# Fitting a helical minibinder to RsmD

A surface that mixes long, positively charged side chains with small nonpolar ones poses an awkward chemical problem. A binder has to cover the nonpolar patches closely while compensating any polar group that it takes out of water. The site considered here, on the 16S rRNA (guanine(966)-N(2))-methyltransferase RsmD from Bifidobacteriaceae, spread such a mixture across a helix and a neighbouring strand.

Target sequence: MRVISGRFKGMALATPRQGTRPTTDRTKEAIFSHLDAWDVLDGARVLDLFAGTGALGIEALSRGARELVAVESSRPAAALITKTLGQLQRTKAWDADLRARVVVRRAEQFAAAGGAPFDVIFIDPPYAFDTETCDRLLADLATGGLAGERTVIMLERSARSDDPTPPAGWRITRSKDYGETAVHFIEAAGQD

Starting binder: MEYTEDEIIYFALKQAAQYLSRIGDSEDDEEFDAVFNALLDFLQYEAPDLIEDVYELVEFYRR

All structures and binding outcomes described here were computed, and none was measured. The binder had 63 residues, so every residue numbered higher than that belongs to the target.

In the starting model, the binder's second helix lay against both the target helix and the strand around V104. The preceding loop reached target R75 and R106, while the third helix followed the target helix from R75 to R90. Each trial made substitutions in the best design so far, called the parent.

## Trial 1

D25->G with I51->V was predicted to destabilize the complex. In the parent, binder D25 made a backbone hydrogen bond to target R75, and I51, on the third helix, rested against A79, T82 and K83. The variant could not be placed reliably. Glycine may have loosened the loop, and valine is a carbon shorter than isoleucine, but their effects could not be separated.

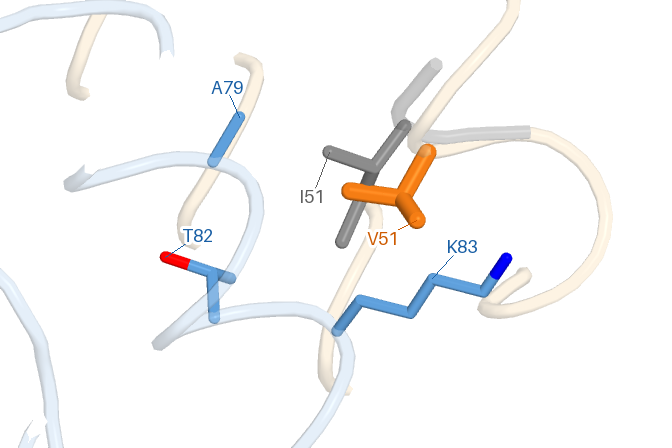
I51->V laid onto the parent's pose, with the old side chain gray, the new one orange, and target A79, T82 and K83 blue. Throughout, dashed lines are the polar contacts of just the one model drawn; the text follows the consensus of the predictions, so the two can differ.

## Trial 2

Together, D28->N, D49->P and I51->R were expected to hurt badly. Binder D28 and D49 had formed salt bridges with target R106 and R90, respectively, and both charges were now gone. Arginine also brought a positive charge to a position beside target K83, and proline could have disturbed the third helix. These remained inferences, since no dependable binding geometry emerged.

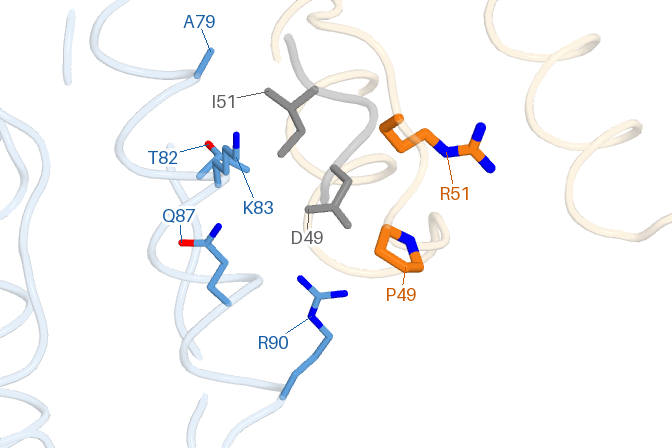
I51->R and D49->P superposed on the parent's pose, with target A79, T82, K83, Q87 and R90.

## Trial 3

A large destabilization was predicted for D25->E, E27->V and D33->H. All three binder positions had been near target R75: D25 bonded through the backbone, E27 grazed it, and D33 formed a salt bridge while lying against V104. The variant's position was uncertain, but a bulkier, mostly neutral histidine plausibly fitted poorly between R75 and V104.

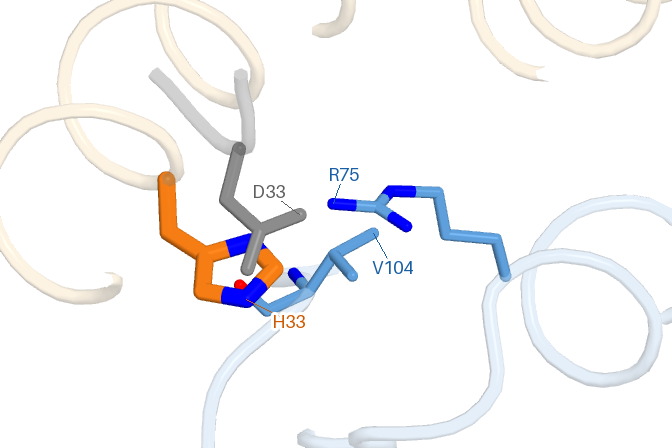
D33->H beside target R75 and V104.

## Trial 4

The set D33->M, F36->Q, N37->L and Y55->D was expected to hurt. Binder F36 had covered target R75 and V104, and Y55 had covered R75 and P76, so polar replacements probably sacrificed packing. Methionine could not retain the salt bridge from position 33, nor could leucine reproduce the hydrogen bond from N37 to the backbone of target V104. No trustworthy pose showed which loss mattered.

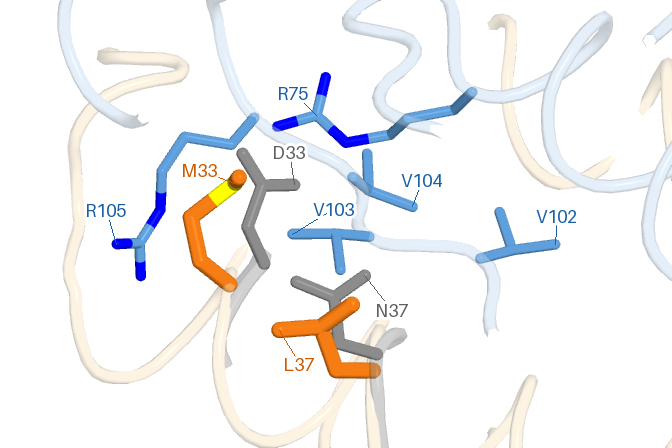
N37->L and D33->M with target R75 and V102 through R105.

## Trial 5

I8->R, D33->N and A47->G were predicted to stabilize the complex, and this variant became the parent. Binder N33 stayed against target V104 and replaced the salt bridge to R75 with a hydrogen bond, suggesting that a neutral group of similar shape could serve here. G47, in the loop before the third helix, now brushed target R90, and binder D28 gained packing against R106. R8, on the first helix, had no persistent target contact. No single substitution could be credited.

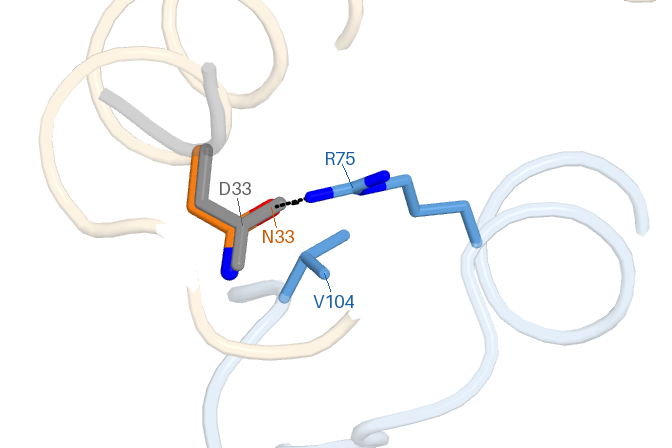
D33->N next to target R75 and V104.

## Trial 6

Pairing E27->P with Y45->E was expected to help, and both were carried forward. Binder Y45 had lacked a steady partner, whereas E45 hydrogen-bonded to target Q89, although neighbouring Q44 lost its packing on that residue. Position 27 remained at the fringe of target R75. Proline restricts backbone motion, so it may have helped by ordering the loop.

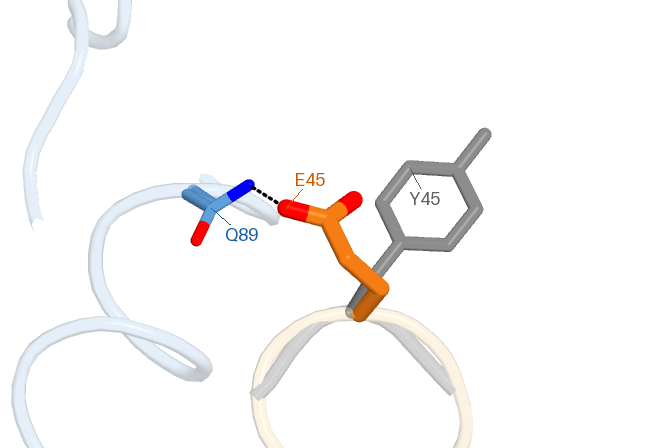
Y45->E with target Q89.

## Trial 7

The prediction for P27->E, D29->N, D41->E and E45->Y was a less stable complex. Binder D41 had formed a salt bridge with target R101, which the longer E41 did not maintain despite its identical charge. Y45 both hydrogen-bonded to and lay against target Q89, and Q44 regained its packing there. Positions 27 and 29 still only skimmed R75, leaving the lost bridge or lost proline as plausible costs.

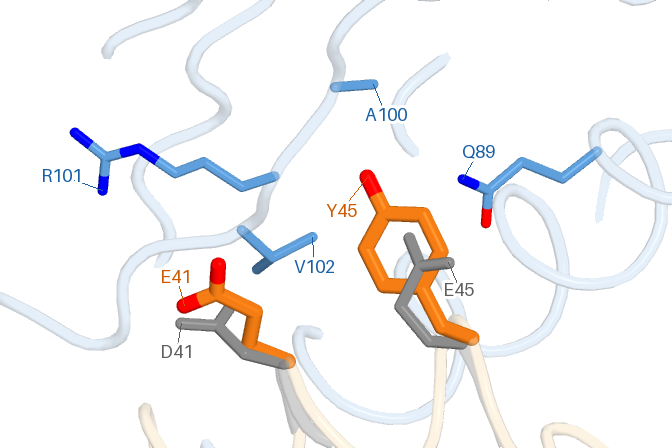
E45->Y and D41->E with target Q89, A100, R101 and V102.

## Trial 8

S26->M, D29->Q and L40->F were predicted to destabilize the complex severely. Binder L40, on the second helix, had sat against target A78, A79 and T82. Such small residues let helices approach closely and may have left no room for a phenyl ring. The loop substitutions also altered S26, which had a backbone hydrogen bond to R75, and the peripheral D29. The variant's own contacts could not be assigned.

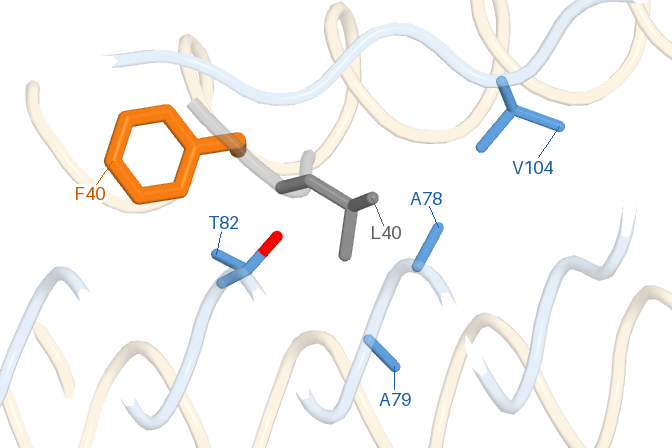
L40->F overlaid on the parent's pose, among target A78, A79, T82 and V104.

## Trial 9

Combining P27->E, F36->Y and Y55->L was expected to hurt. Binder Y36 preserved the ring's contacts with target R75 and V104 and added a hydrogen bond to the R75 backbone. Meanwhile, L55 left R75 and P76 for A79, and E27 stayed marginal. The new bond evidently did not outweigh the costs, which may have included stripping water from the hydroxyl.

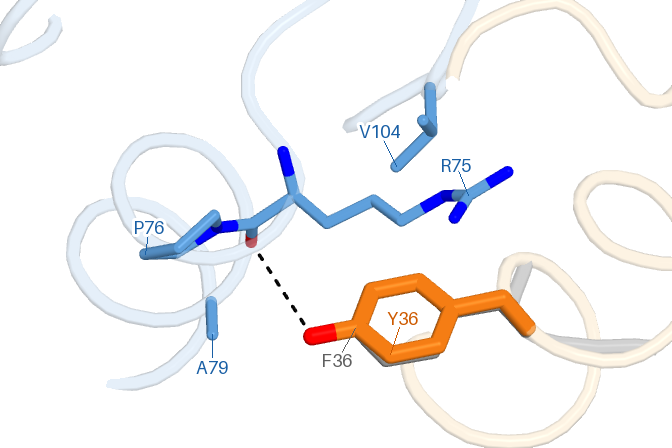
F36->Y with target R75, P76, A79 and V104.

## Trial 10

With R8->I, I23->L, P27->E and N33->D, the complex was predicted to lose stability. Binder D33 recovered its salt bridge to target R75 but no longer leaned on V104, and D25 lost its backbone hydrogen bond to R75. Positions 8 and 23 had no lasting target contact, and 27 hardly any. Adding negative charge near an arginine was not enough in this combination.

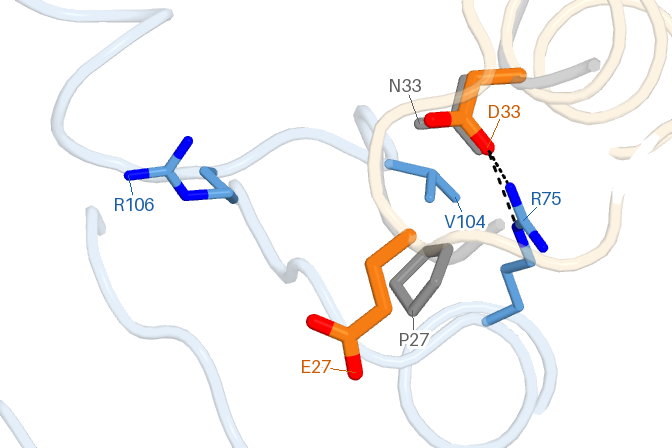
N33->D and P27->E near target R75, V104 and R106.

## Trial 11

S26->Y, N37->L and P48->Q were expected to hurt greatly. Binder P48 had started the third helix against target G86 and R90, a close approach that probably suited a compact ring better than flexible glutamine. Leucine again removed the amide that bonded to the V104 backbone, while tyrosine added bulk to the loop by R75. The model offered no convincing arrangement for this variant.

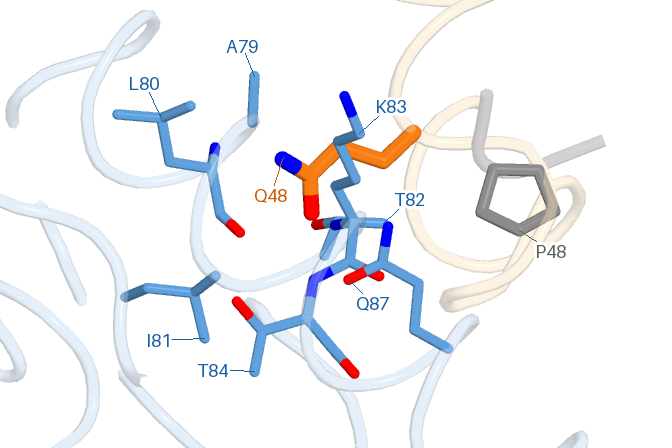
P48->Q placed on the parent's pose, with target A79 through T84 and Q87.

## Trial 12

Destabilization was predicted for P27->E, N33->D and F36->Y. Binder D33 had both the R75 salt bridge and the V104 contact, and Y36 again added a bond to the R75 backbone, while position 27 lost only a glancing touch. These contacts did not explain the result. Every trial containing P27->E had fared worse, consistent with a benefit from proline, although that substitution was never made alone.

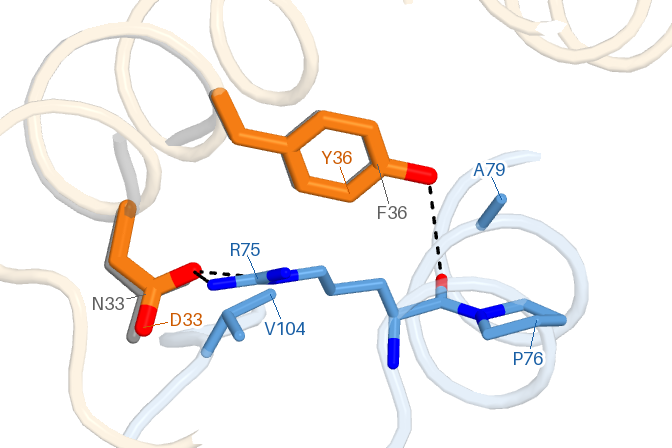
F36->Y and N33->D with target R75, P76, A79 and V104.

## Trial 13

T4->A, S26->D and I51->V were expected to help, giving a new parent. Binder D26 kept the backbone hydrogen bond to target R75, and P27 gained one as D25 lost its own. An acid here may have complemented the arginine. V51 retained only A79 of the isoleucine's partners, and A4 made no steady contact. Valine was therefore tolerable in this setting, which cast some suspicion on D25->G in trial 1.

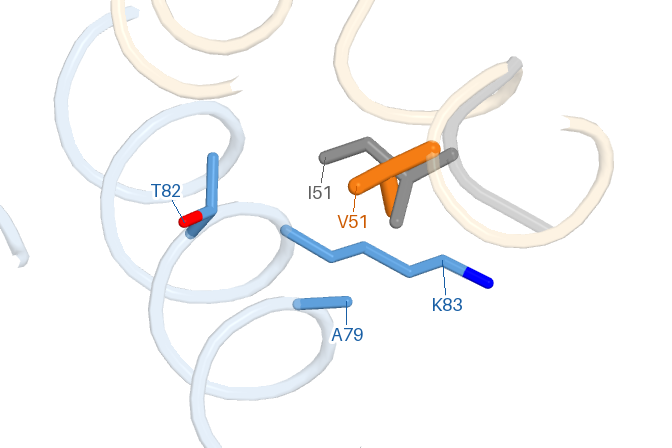
I51->V facing target A79, T82 and K83.

## Trial 14

The substitutions S21->G, E46->D and Y55->L were predicted to destabilize the complex. Binder L55 touched target P76 and A79 but gave up R75, N33 lost its V104 contact, and binder R62 came close to the like-charged R75. Position 46 still only grazed R90. Glycine at 21 had no steady target contact, but could have weakened the first helix.

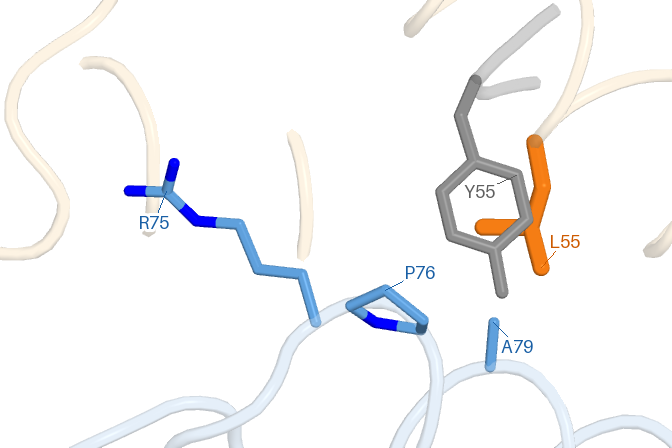
Y55->L with target R75, P76 and A79.

## Trial 15

N37->F, L40->G and Q44->R were expected to hurt severely. Binder Q44 had rested on target T82 and L85 while hydrogen-bonding to Q89 and the A100 backbone, an arrangement that a longer, charged arginine would be unlikely to copy. The other substitutions removed the amide facing V104 and the side chain covering A78 and A79. With so much of the second helix's face altered, no reliable pose was found.

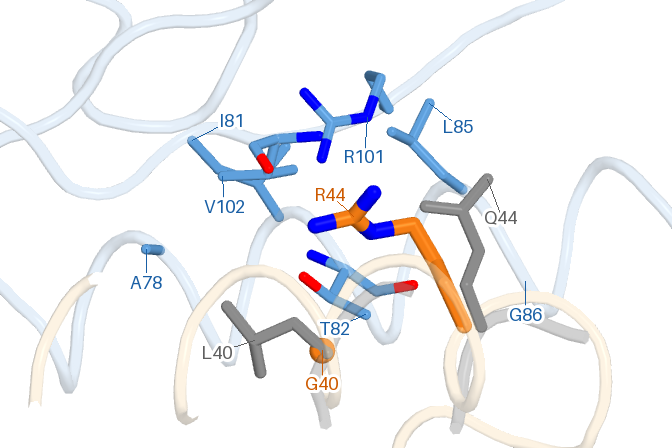
Q44->R and L40->G mapped onto the parent's pose, with target residues including A78, T82, L85 and R101.

## Trial 16

A much less stable complex was predicted for L40->Y with V51->Y. Both binder positions had contacted target A79, with L40 also reaching A78 and T82. The variant's placement was unresolved, but large rings converging on this patch could have held the helices apart. Every replacement of L40, larger or smaller, had accompanied a large predicted loss, though always alongside other substitutions.

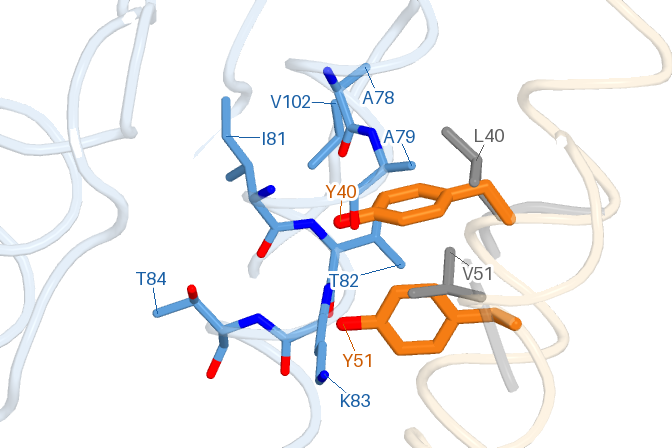
L40->Y and V51->Y laid onto the parent's pose, with target residues including A78, A79, T82 and K83.

## Trial 17

A12->R, E45->K, L50->F and Y55->L were predicted to stabilize the complex, and all were kept. Unlike in trials 9 and 14, binder L55 preserved the tyrosine's contacts with both target R75 and P76, so its fit seemed to depend on context. K45 gave up hydrogen bonds to Q89 and R90 and merely brushed the latter. R12 and F50 had no regular target partners and might have acted through the binder's fold, but the contacts left the gain unexplained.

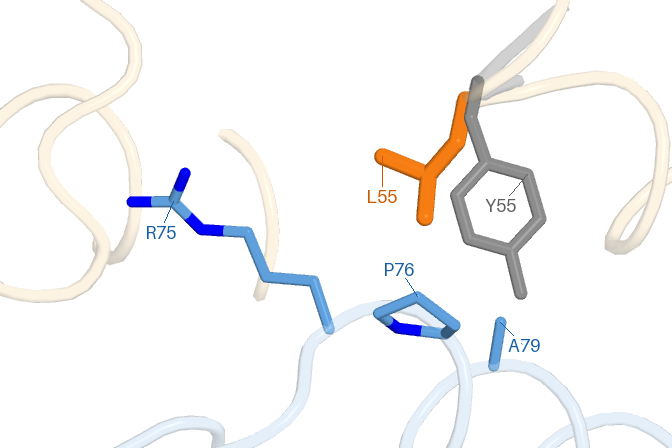
Y55->L alongside target R75, P76 and A79.

## Trial 18

I23->S, E46->D and D53->E were expected to hurt badly. Binder E46 had made a backbone hydrogen bond to target R90, which D46 lost, while positions 23 and 53 had no stable contact before or after. The binder shifted, bringing its E5 and D6 into salt bridges with target K83, and D6 against L80. In exchange, P27 lost its bond to R75, N33 left V104, and P48 left G86. Altered internal packing may have contributed to the movement.

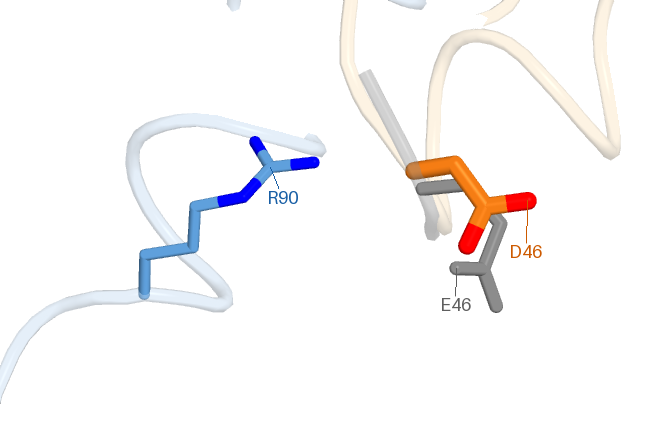
E46->D with target R90.

## The resulting design

The best design came from trial 17 and was predicted to form a far more stable complex than the start. It carried T4->A, I8->R, A12->R, S26->D, E27->P, D33->N, Y45->K, A47->G, L50->F, I51->V and Y55->L.

Final binder: MEYAEDERIYFRLKQAAQYLSRIGDDPDDEEFNAVFNALLDFLQKEGPDFVEDVLELVEFYRR

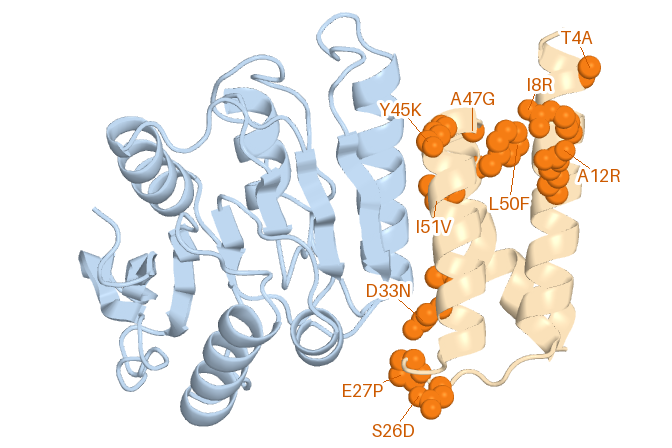
The whole final complex, with the target pale blue, the binder pale orange, and side chains that differ from the start as orange spheres.

## What this target wants from a binder

The predictions favored a compact aliphatic centre, with binder L40 and valine or isoleucine at 51 over target A79 and T82, and P48 against G86 and R90. Beside it, the amides N37 and Q44 supplied hydrogen bonds to the target strand's backbone.

Around target R75, the favored design combined backbone hydrogen bonds from D26 and P27, a small polar N33, and nonpolar cover from F32, F36 and L55. Acids at binder positions 28 and 52 paired with target R106 and K83.

The predictions disfavored combinations that put aromatics or glycine at 40, arginine or tyrosine at 51, bulky residues at 26 or hydrophobic ones at 37, or that removed P27 or P48. Extra salt bridges and hydrogen bonds did not guarantee a predicted gain. Because substitutions always came in groups, these preferences were better supported as a pattern than as rules for any single residue.